How can a binder grip a patch that mixes charged side chains, exposed backbone and nonpolar carbon? This site on the quinol monooxygenase YgiN spans helix, strands and loops, and a nanobody must cover its greasy parts while offering partners to any polar groups it shields from water. Every structure and binding outcome here comes from computation, and none has been measured.

The target sequence: MPVAVIGQFRLPPERLTEARGAMERVVTATLGEAGCLAYSYAEDVLDPGLIRVSELWESRAHLAAHFAAPHMARWQEERAALGLTGRQVTAYELGAAEAL

The starting nanobody: DVQLVESGGGLVQAGGSLRLSCAASGFDFSYSYMYWGRQAPGKGREWVSGISAVGNIAAYASSVKGRFTISRDNAKNTLYLQMNNLKPEDTALYYCAKKEQSFLRDDYWGQGTQVTVSS

Here is the predicted structure of the unmutated complex.
Amino acid sequence: MPVAVIGQFRLPPERLTEARGAMERVVTATLGEAGCLAYSYAEDVLDPGLIRVSELWESRAHLAAHFAAPHMARWQEERAALGLTGRQVTAYELGAAEAL
Amino acid sequence: DVQLVESGGGLVQAGGSLRLSCAASGFDFSYSYMYWGRQAPGKGREWVSGISAVGNIAAYASSVKGRFTISRDNAKNTLYLQMNNLKPEDTALYYCAKKEQSFLRDDYWGQGTQVTVSS
Repeated sequence: MPVAVIGQFRLPPERLTEARGAMERVVTATLGEAGCLAYSYAEDVLDPGLIRVSELWESRAHLAAHFAAPHMARWQEERAALGLTGRQVTAYELGAAEAL
Repeated sequence: DVQLVESGGGLVQAGGSLRLSCAASGFDFSYSYMYWGRQAPGKGREWVSGISAVGNIAAYASSVKGRFTISRDNAKNTLYLQMNNLKPEDTALYYCAKKEQSFLRDDYWGQGTQVTVSS
């Protein structure tokens, strides 16, 4: 069952330039994981410091393995040091996909 | 049409080096996450290394970190893999790939180039 993750987190706006490297590292590594179809962090154009999270996984098992990956442990440490707050992420099991 | 053509494989002794190239066409190479994978005989595909579109951030499988270096030349639409200190367990068909980030389309990947490391 394919899974989507939709979420967000906040970083202090004055630290976004500093945080870019850490975010680029975790995204680049995650795109190499088994079952990762898409993985993206994006700055919200109307809300400085709000980062939107979008992920697509082949299964819940692949998503679960992702949480145990070494680059995620590093990201957890880095994001705590950067002052990340307000993390809210939700997994959704998906039905059939349709191009619009 | 997306085309990915790998080259640079061959037979090499353990401890040796090879440099793989992947010529890309049919898409905007400079905006794409690209990666190398490999498939050893009788095994599934294994992700080896990936690189951001700009080329400033790379990631590696633990089995190759410190020995392999991924790079890209966006002006030449070419992806590279420098493989140093090769081991017999690196023997595989190596392919380059374009990440689609899509439910509807699989990643594109080439036919691959064979790397054989003799002891």

Residues are numbered sequentially along each chain, not by an antibody scheme, and CDR1 to CDR3 are the nanobody's binding loops. Each candidate makes one swap in the parent, the best design so far.

The binder's Ala59, in CDR2, rests against Thr28 and Ala29 of the target helix. Is Ala59Leu predicted to sacrifice binding strength?

Yes, predicted strength is sacrificed, and alanine stays. No reliable bound arrangement emerges, so the leucine's contacts are unknown. A plausible inference is that the helix leaves room for little more than a methyl group.

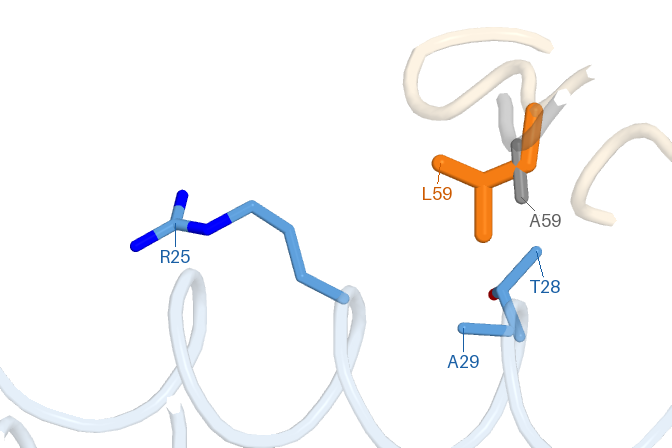
Ala59Leu is shown with the old side chain in gray, the new one in orange, and target residues Arg25, Thr28 and Ala29 in blue. Here and below, any dashes link polar atoms that lie close in one sampled model; the description keeps to bonds found in a majority of the models.

In the binder's CDR3, Phe103 lies against the target's Pro2, Leu37, Leu56 and Leu94. If the Phe103Leu candidate were built, would it be expected to beat the parent?

Most likely, yes, and it becomes the parent. Leu103 keeps Pro2 and Leu56, gives up Leu37 and Leu94, and reaches the target's Ala97. A smaller, more flexible hydrocarbon may fit this nonpolar patch better than a flat ring.

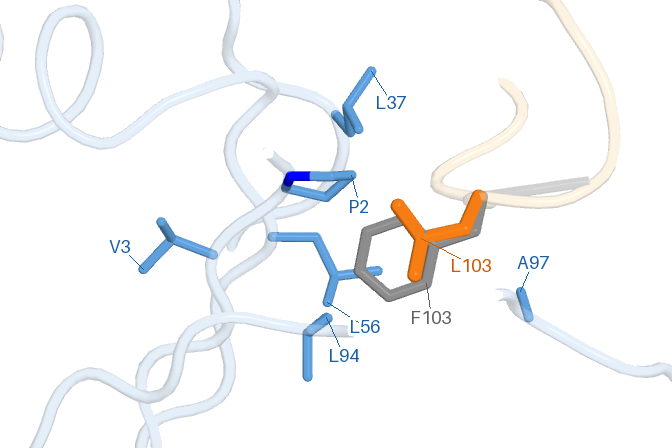
Phe103Leu is shown among target residues Pro2, Leu37, Leu56, Leu94 and Ala97.

The binder's Ile57, in CDR2, meets Glu24, Arg25 and Thr28 on the target helix. Which tag fits the prediction for Ile57Ala: better, worse or tie?

Better, and the swap is carried forward. Ala57 still meets Glu24 and Thr28, though not Arg25. Removing a branched side chain may let the loop settle more comfortably against the helix.

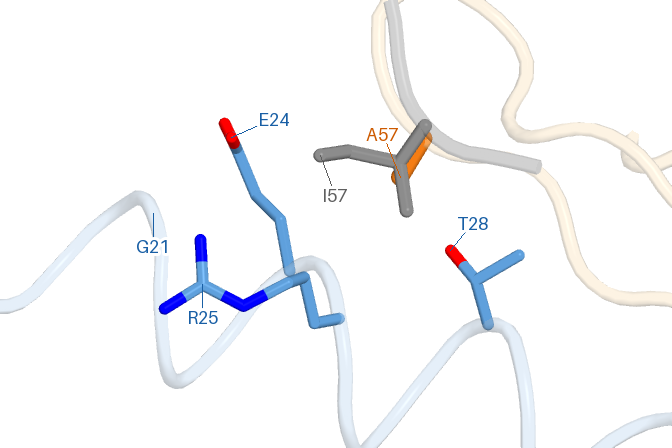
Ile57Ala appears beside target residues Gly21, Glu24, Arg25 and Thr28.

Ala59Lys puts a long, positive side chain where the binder's methyl group meets the target's Thr28 and Ala29. Does the modelled candidate bind more tightly than the parent?

No, it is predicted to bind far less tightly, and the parent stands. The complex cannot be placed with confidence. As with leucine, crowding is a reasonable guess, perhaps compounded by burying a charge.

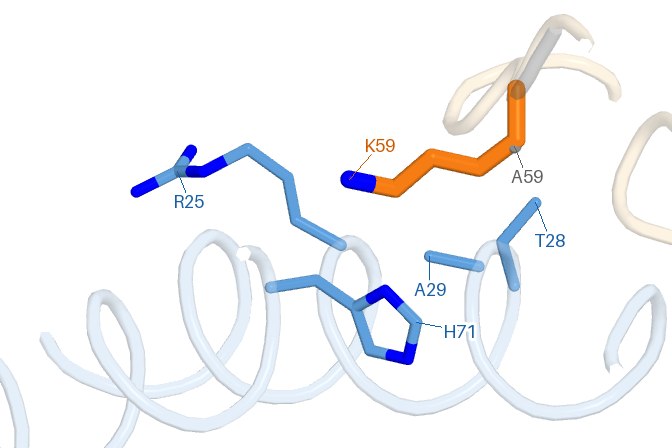
Ala59Lys is laid onto the parent's pose near target residues Arg25, Thr28, Ala29 and His71.

Ala59Tyr brings an aromatic ring to that same binder position facing the target's Thr28 and Ala29. Does it cost predicted binding strength?

Yes, a great deal, so Ala59 remains. Again there is no trustworthy pose to inspect. Aliphatic, charged and aromatic replacements all fall short, which points to size as their shared problem.

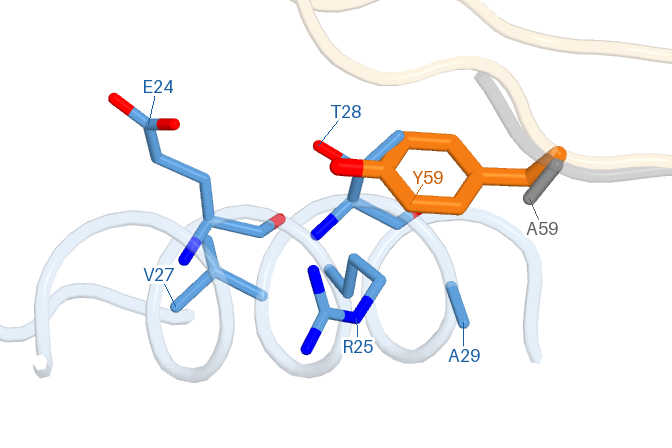
Ala59Tyr is overlaid on the parent's pose beside target residues Glu24, Arg25, Thr28 and Ala29.

The binder's Tyr33, in CDR1, hydrogen-bonds to the backbone of the target's Thr28 and presses against Thr28 and Leu31. Would a Tyr33Gln candidate be expected to outdo the parent?

Probably not; it is predicted to fall far short and is set aside. Gln33 only grazes Leu31. The binder's Ala57 also loses Thr28, although its Leu103 picks up the target's Leu37. Glutamine can donate hydrogen bonds, but apparently cannot replace a ring that both covers the helix and positions a hydroxyl.

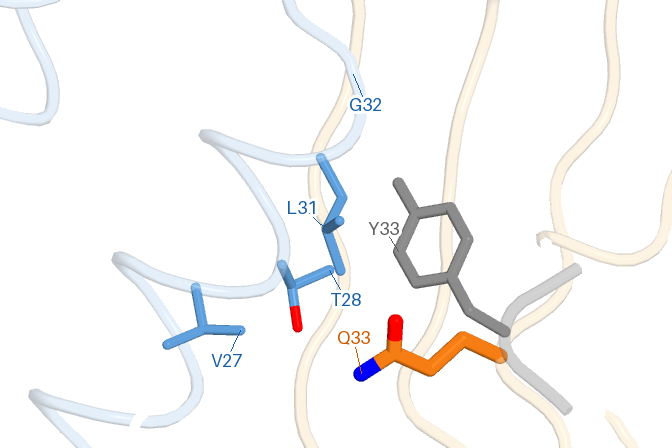
Tyr33Gln is drawn with target residues Val27, Thr28, Leu31 and Gly32.

Tyr33Ala trims to a methyl group the binder side chain that meets the target's Thr28 and Leu31. Is the computed result better, worse or a tie?

Worse, by a wide margin, and tyrosine is kept. Ala33 makes no consistent contact with the target. It is presumably too short to reach the helix, and its side chain cannot hydrogen-bond.

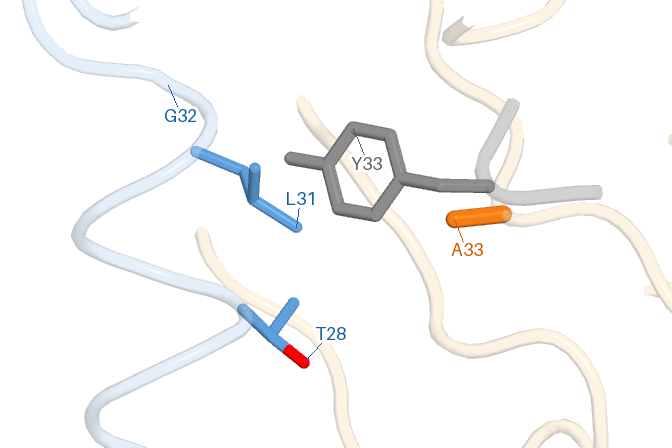
Tyr33Ala is shown facing target residues Thr28, Leu31 and Gly32.

The binder's Leu104, in CDR3, covers Ala97 and Ala99 near the end of the target chain. Is Leu104Asp predicted to bind more tightly than the parent?

No, much less tightly in the model, so leucine stays. Asp104 just brushes Ala97 and loses Ala99. Alanines offer a carboxylate little compensation for leaving water, and the target's nearby Glu98 might repel it.

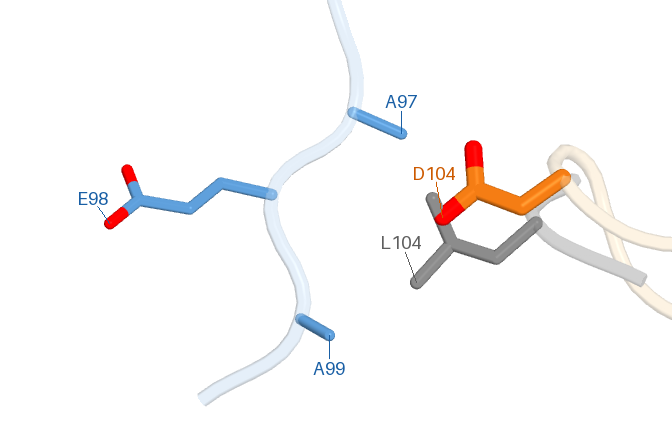
Leu104Asp appears alongside target residues Ala97, Glu98 and Ala99.

The binder's Ser52, in CDR2, makes only glancing contact with the target's Thr28. Does Ser52Arg give up modelled binding strength?

Yes, the predicted loss is large, and serine is retained. The candidate has no dependable bound pose. Although arginine could in principle pair with the target's Glu24, it may simply be too bulky this close to the helix.

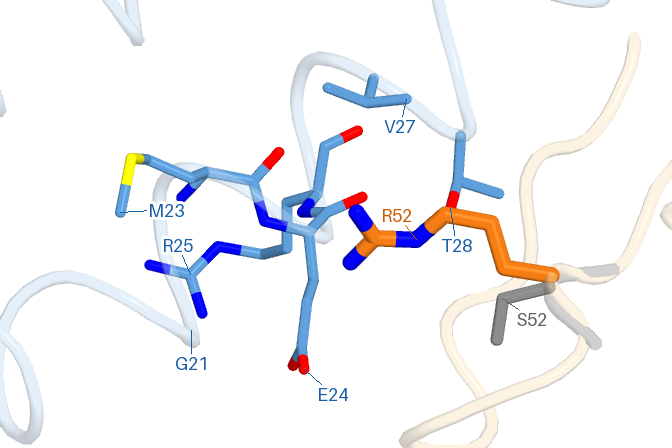
Ser52Arg is laid onto the parent's pose near target residues Glu24, Arg25, Val27 and Thr28.

Tyr33Met places a flexible, nonpolar chain where the binder's ring meets the target's Thr28 and Leu31. If built, would this candidate be expected to surpass the parent?

Probably not; it ranks far behind and is dropped. Met33 holds on to Leu31 but loses both the packing and the hydrogen bond at Thr28, which the binder's Ala57 also stops touching. Nonpolar bulk alone seems insufficient here.

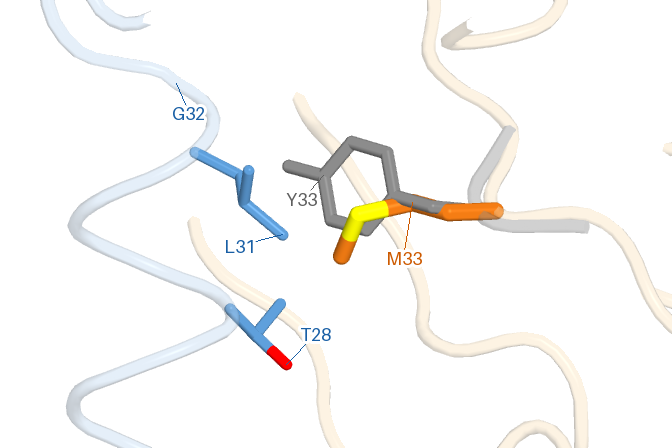
Tyr33Met is drawn beside target residues Thr28, Leu31 and Gly32.

The binder's Val54, in CDR2, has no lasting contact with the target. Should the prediction for Val54Ser be tagged better, worse or tie?

Better, making this candidate the parent. The binder's Ser54 and Ser52 now both hydrogen-bond to the target's Glu24, while its Asn56 gives up that role. Ser52 also nestles against Glu24, and the binder's Ala57 gains the target's Arg25. Two small hydroxyl donors probably suit the carboxylate better than the earlier single amide.

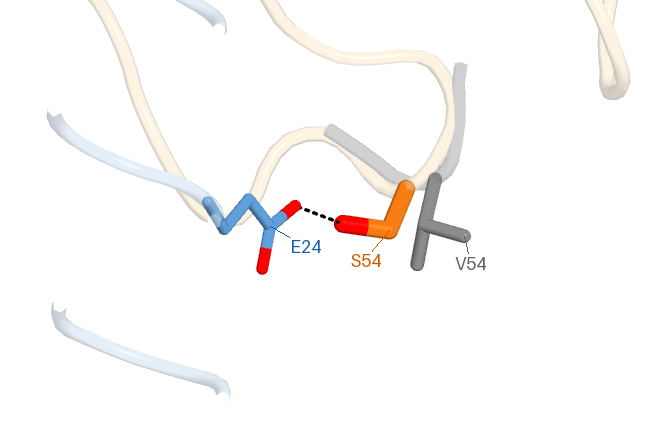
Val54Ser is shown with target residue Glu24.

The binder's Gln101, in CDR3, lies against the target's Leu31 and Ala38 and hydrogen-bonds to the backbone of its Tyr39. Is Gln101Val computed to bind more tightly than the parent?

No, its predicted grip is far looser, and glutamine stays. Val101 retains only Ala38. The binder's Lys99 also loses its hydrogen bond to the Leu31 backbone, and its Leu103 leaves the target's Leu56. Glutamine's reach and polar tip likely anchor the loop, helping its neighbours stay in place.

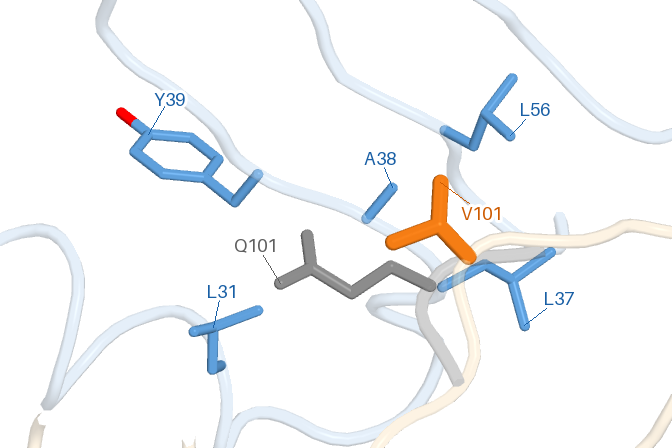
Gln101Val appears among target residues Leu31, Leu37, Ala38, Tyr39 and Leu56.

The binder's Ala57 now touches the target's Glu24, Arg25 and Thr28. Does Ala57Val sacrifice predicted strength?

Yes, heavily, so the parent is unchanged. Val57 touches the same residues, while the binder's Leu103 loses a contact with the target's Leu37 that this parent has. These contacts do not explain so large a drop. Valine, like isoleucine, branches next to the backbone, which may sit awkwardly here.

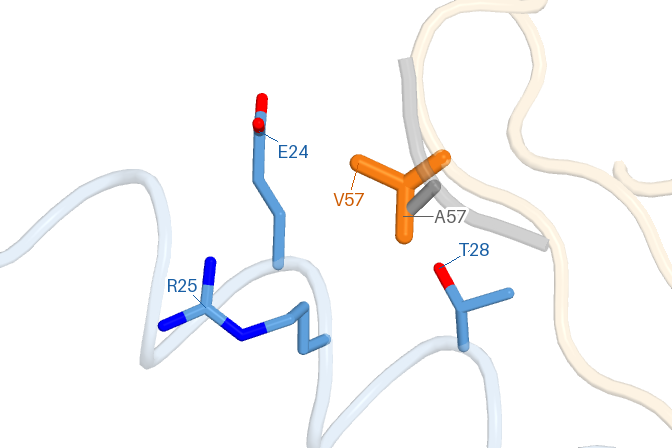
Ala57Val is drawn against target residues Glu24, Arg25 and Thr28.

Ala57Tyr instead sets a ring at this binder position, opposite the target's Glu24, Arg25 and Thr28. Would that candidate be expected to beat the parent?

Probably not; it is predicted to fall short, and alanine remains. Tyr57 keeps those neighbours and adds the target's Gly21, but the binder's Leu103 again loses the target's Leu37. Extra bulk may shift the nanobody, though size alone cannot explain why valine fares worse than tyrosine.

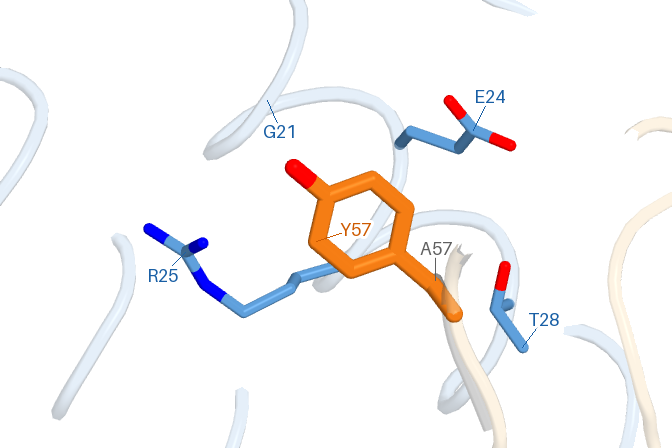
Ala57Tyr is shown near target residues Gly21, Glu24, Arg25 and Thr28.

Tyr33Asn substitutes a short amide for the binder's ring over the target's Thr28 and Leu31. Which predicted verdict applies: better, worse or tie?

Worse, and the swap is not kept. Asn33 merely skims Leu31, with no bond to Thr28. The binder's Ser52 loses its hold on the target's Glu24, and its Ala57 loses Thr28, suggesting that tyrosine also helps seat CDR2.

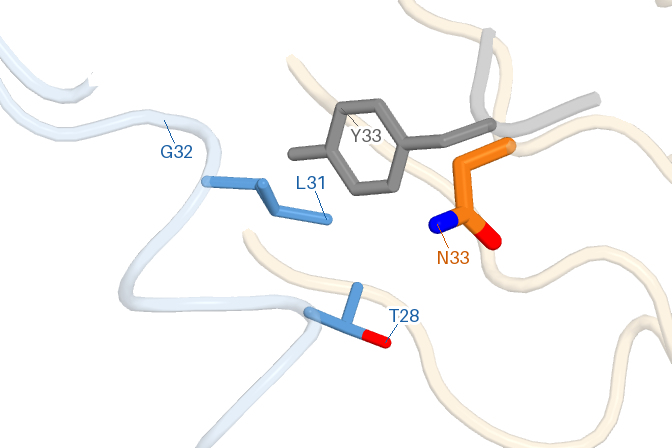
Tyr33Asn appears with target residues Thr28, Leu31 and Gly32.

In this parent, the binder's Ser52 both touches and hydrogen-bonds to the target's Glu24. Does Ser52Thr tighten predicted binding?

No, modelled binding is much weaker, so serine stays. Thr52 loses Glu24 and scarcely reaches the target's Thr28. The binder's Ser54 also loses its bond to Glu24, and its Ala57 parts from the target's Arg25 and Thr28. Since the hydroxyl remains, the added methyl probably disturbs the loop's close fit.

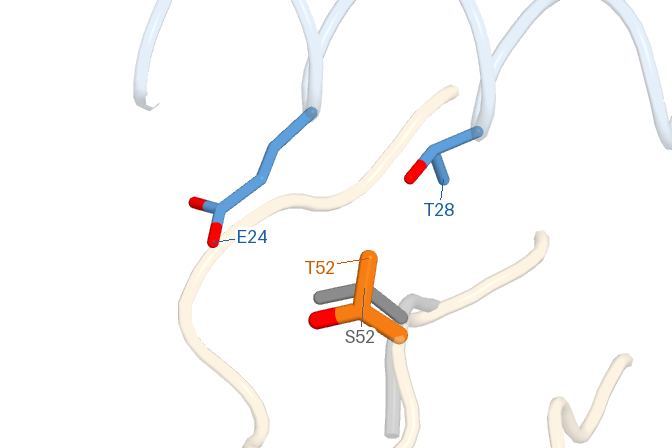
Ser52Thr is drawn with target residues Glu24 and Thr28.

Tyr33Asp introduces a negative charge where the binder's tyrosine meets the target's Thr28 and Leu31. Is binding strength expected to suffer?

Yes, the computed loss is large, and the parent stands. Asp33 hardly contacts Leu31. The binder's Ala57 loses Thr28, and its Lys99 loses the bond to the Leu31 backbone. Like the other replacements, aspartate seems unable to match tyrosine's reach and shape, and its carboxylate cannot donate a hydrogen bond.

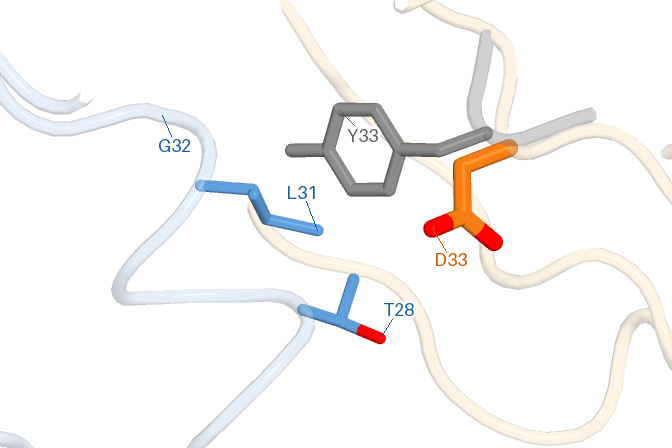
Tyr33Asp is shown next to target residues Thr28, Leu31 and Gly32.

The best design overall combines Phe103Leu, Ile57Ala and Val54Ser. It is predicted to bind far better than the starting nanobody, with a confidently modelled interface.

Its sequence: DVQLVESGGGLVQAGGSLRLSCAASGFDFSYSYMYWGRQAPGKGREWVSGISASGNAAAYASSVKGRFTISRDNAKNTLYLQMNNLKPEDTALYYCAKKEQSLLRDDYWGQGTQVTVSS

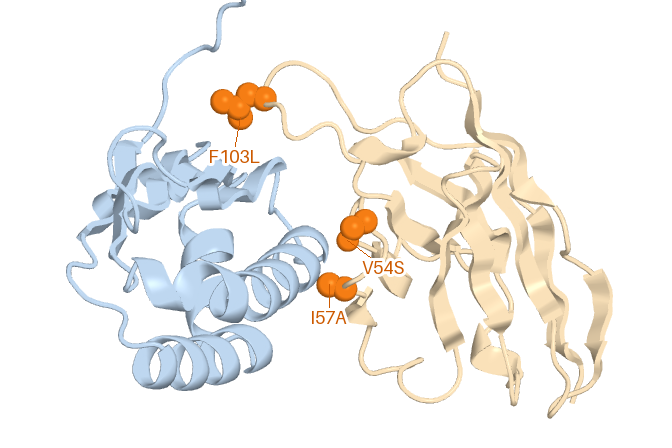
The whole final complex is shown with the target in pale blue, the binder in pale orange, and the side chains that differ from the start as orange spheres.

Along the target helix, the predictions favor a binder with one aromatic anchor beside a group of small residues. The binder's Tyr33 covers the target's Thr28 and Leu31 and bonds to the Thr28 backbone, and no replacement tried matches it. Serines at binder positions 52 and 54 supply hydroxyls to the target's Glu24, while alanines at 57 and 59 lie close against the helix. The binder's framework Trp47 meets the target's Gly32, and its Lys99 bonds to the target backbone at Leu31 and Cys36, though neither is tested by a swap.

Toward the strands and loops, the predictions favor Gln101 on the binder to reach the target's Tyr39 backbone, and leucines at 103 and 104 to cover the target's nonpolar Pro2, Leu37, Leu56, Ala97 and Ala99. They argue against added bulk or branching at binder positions 52, 57 and 59, losing the tyrosine at 33 or the polar reach at 101, and placing a negative charge at 104.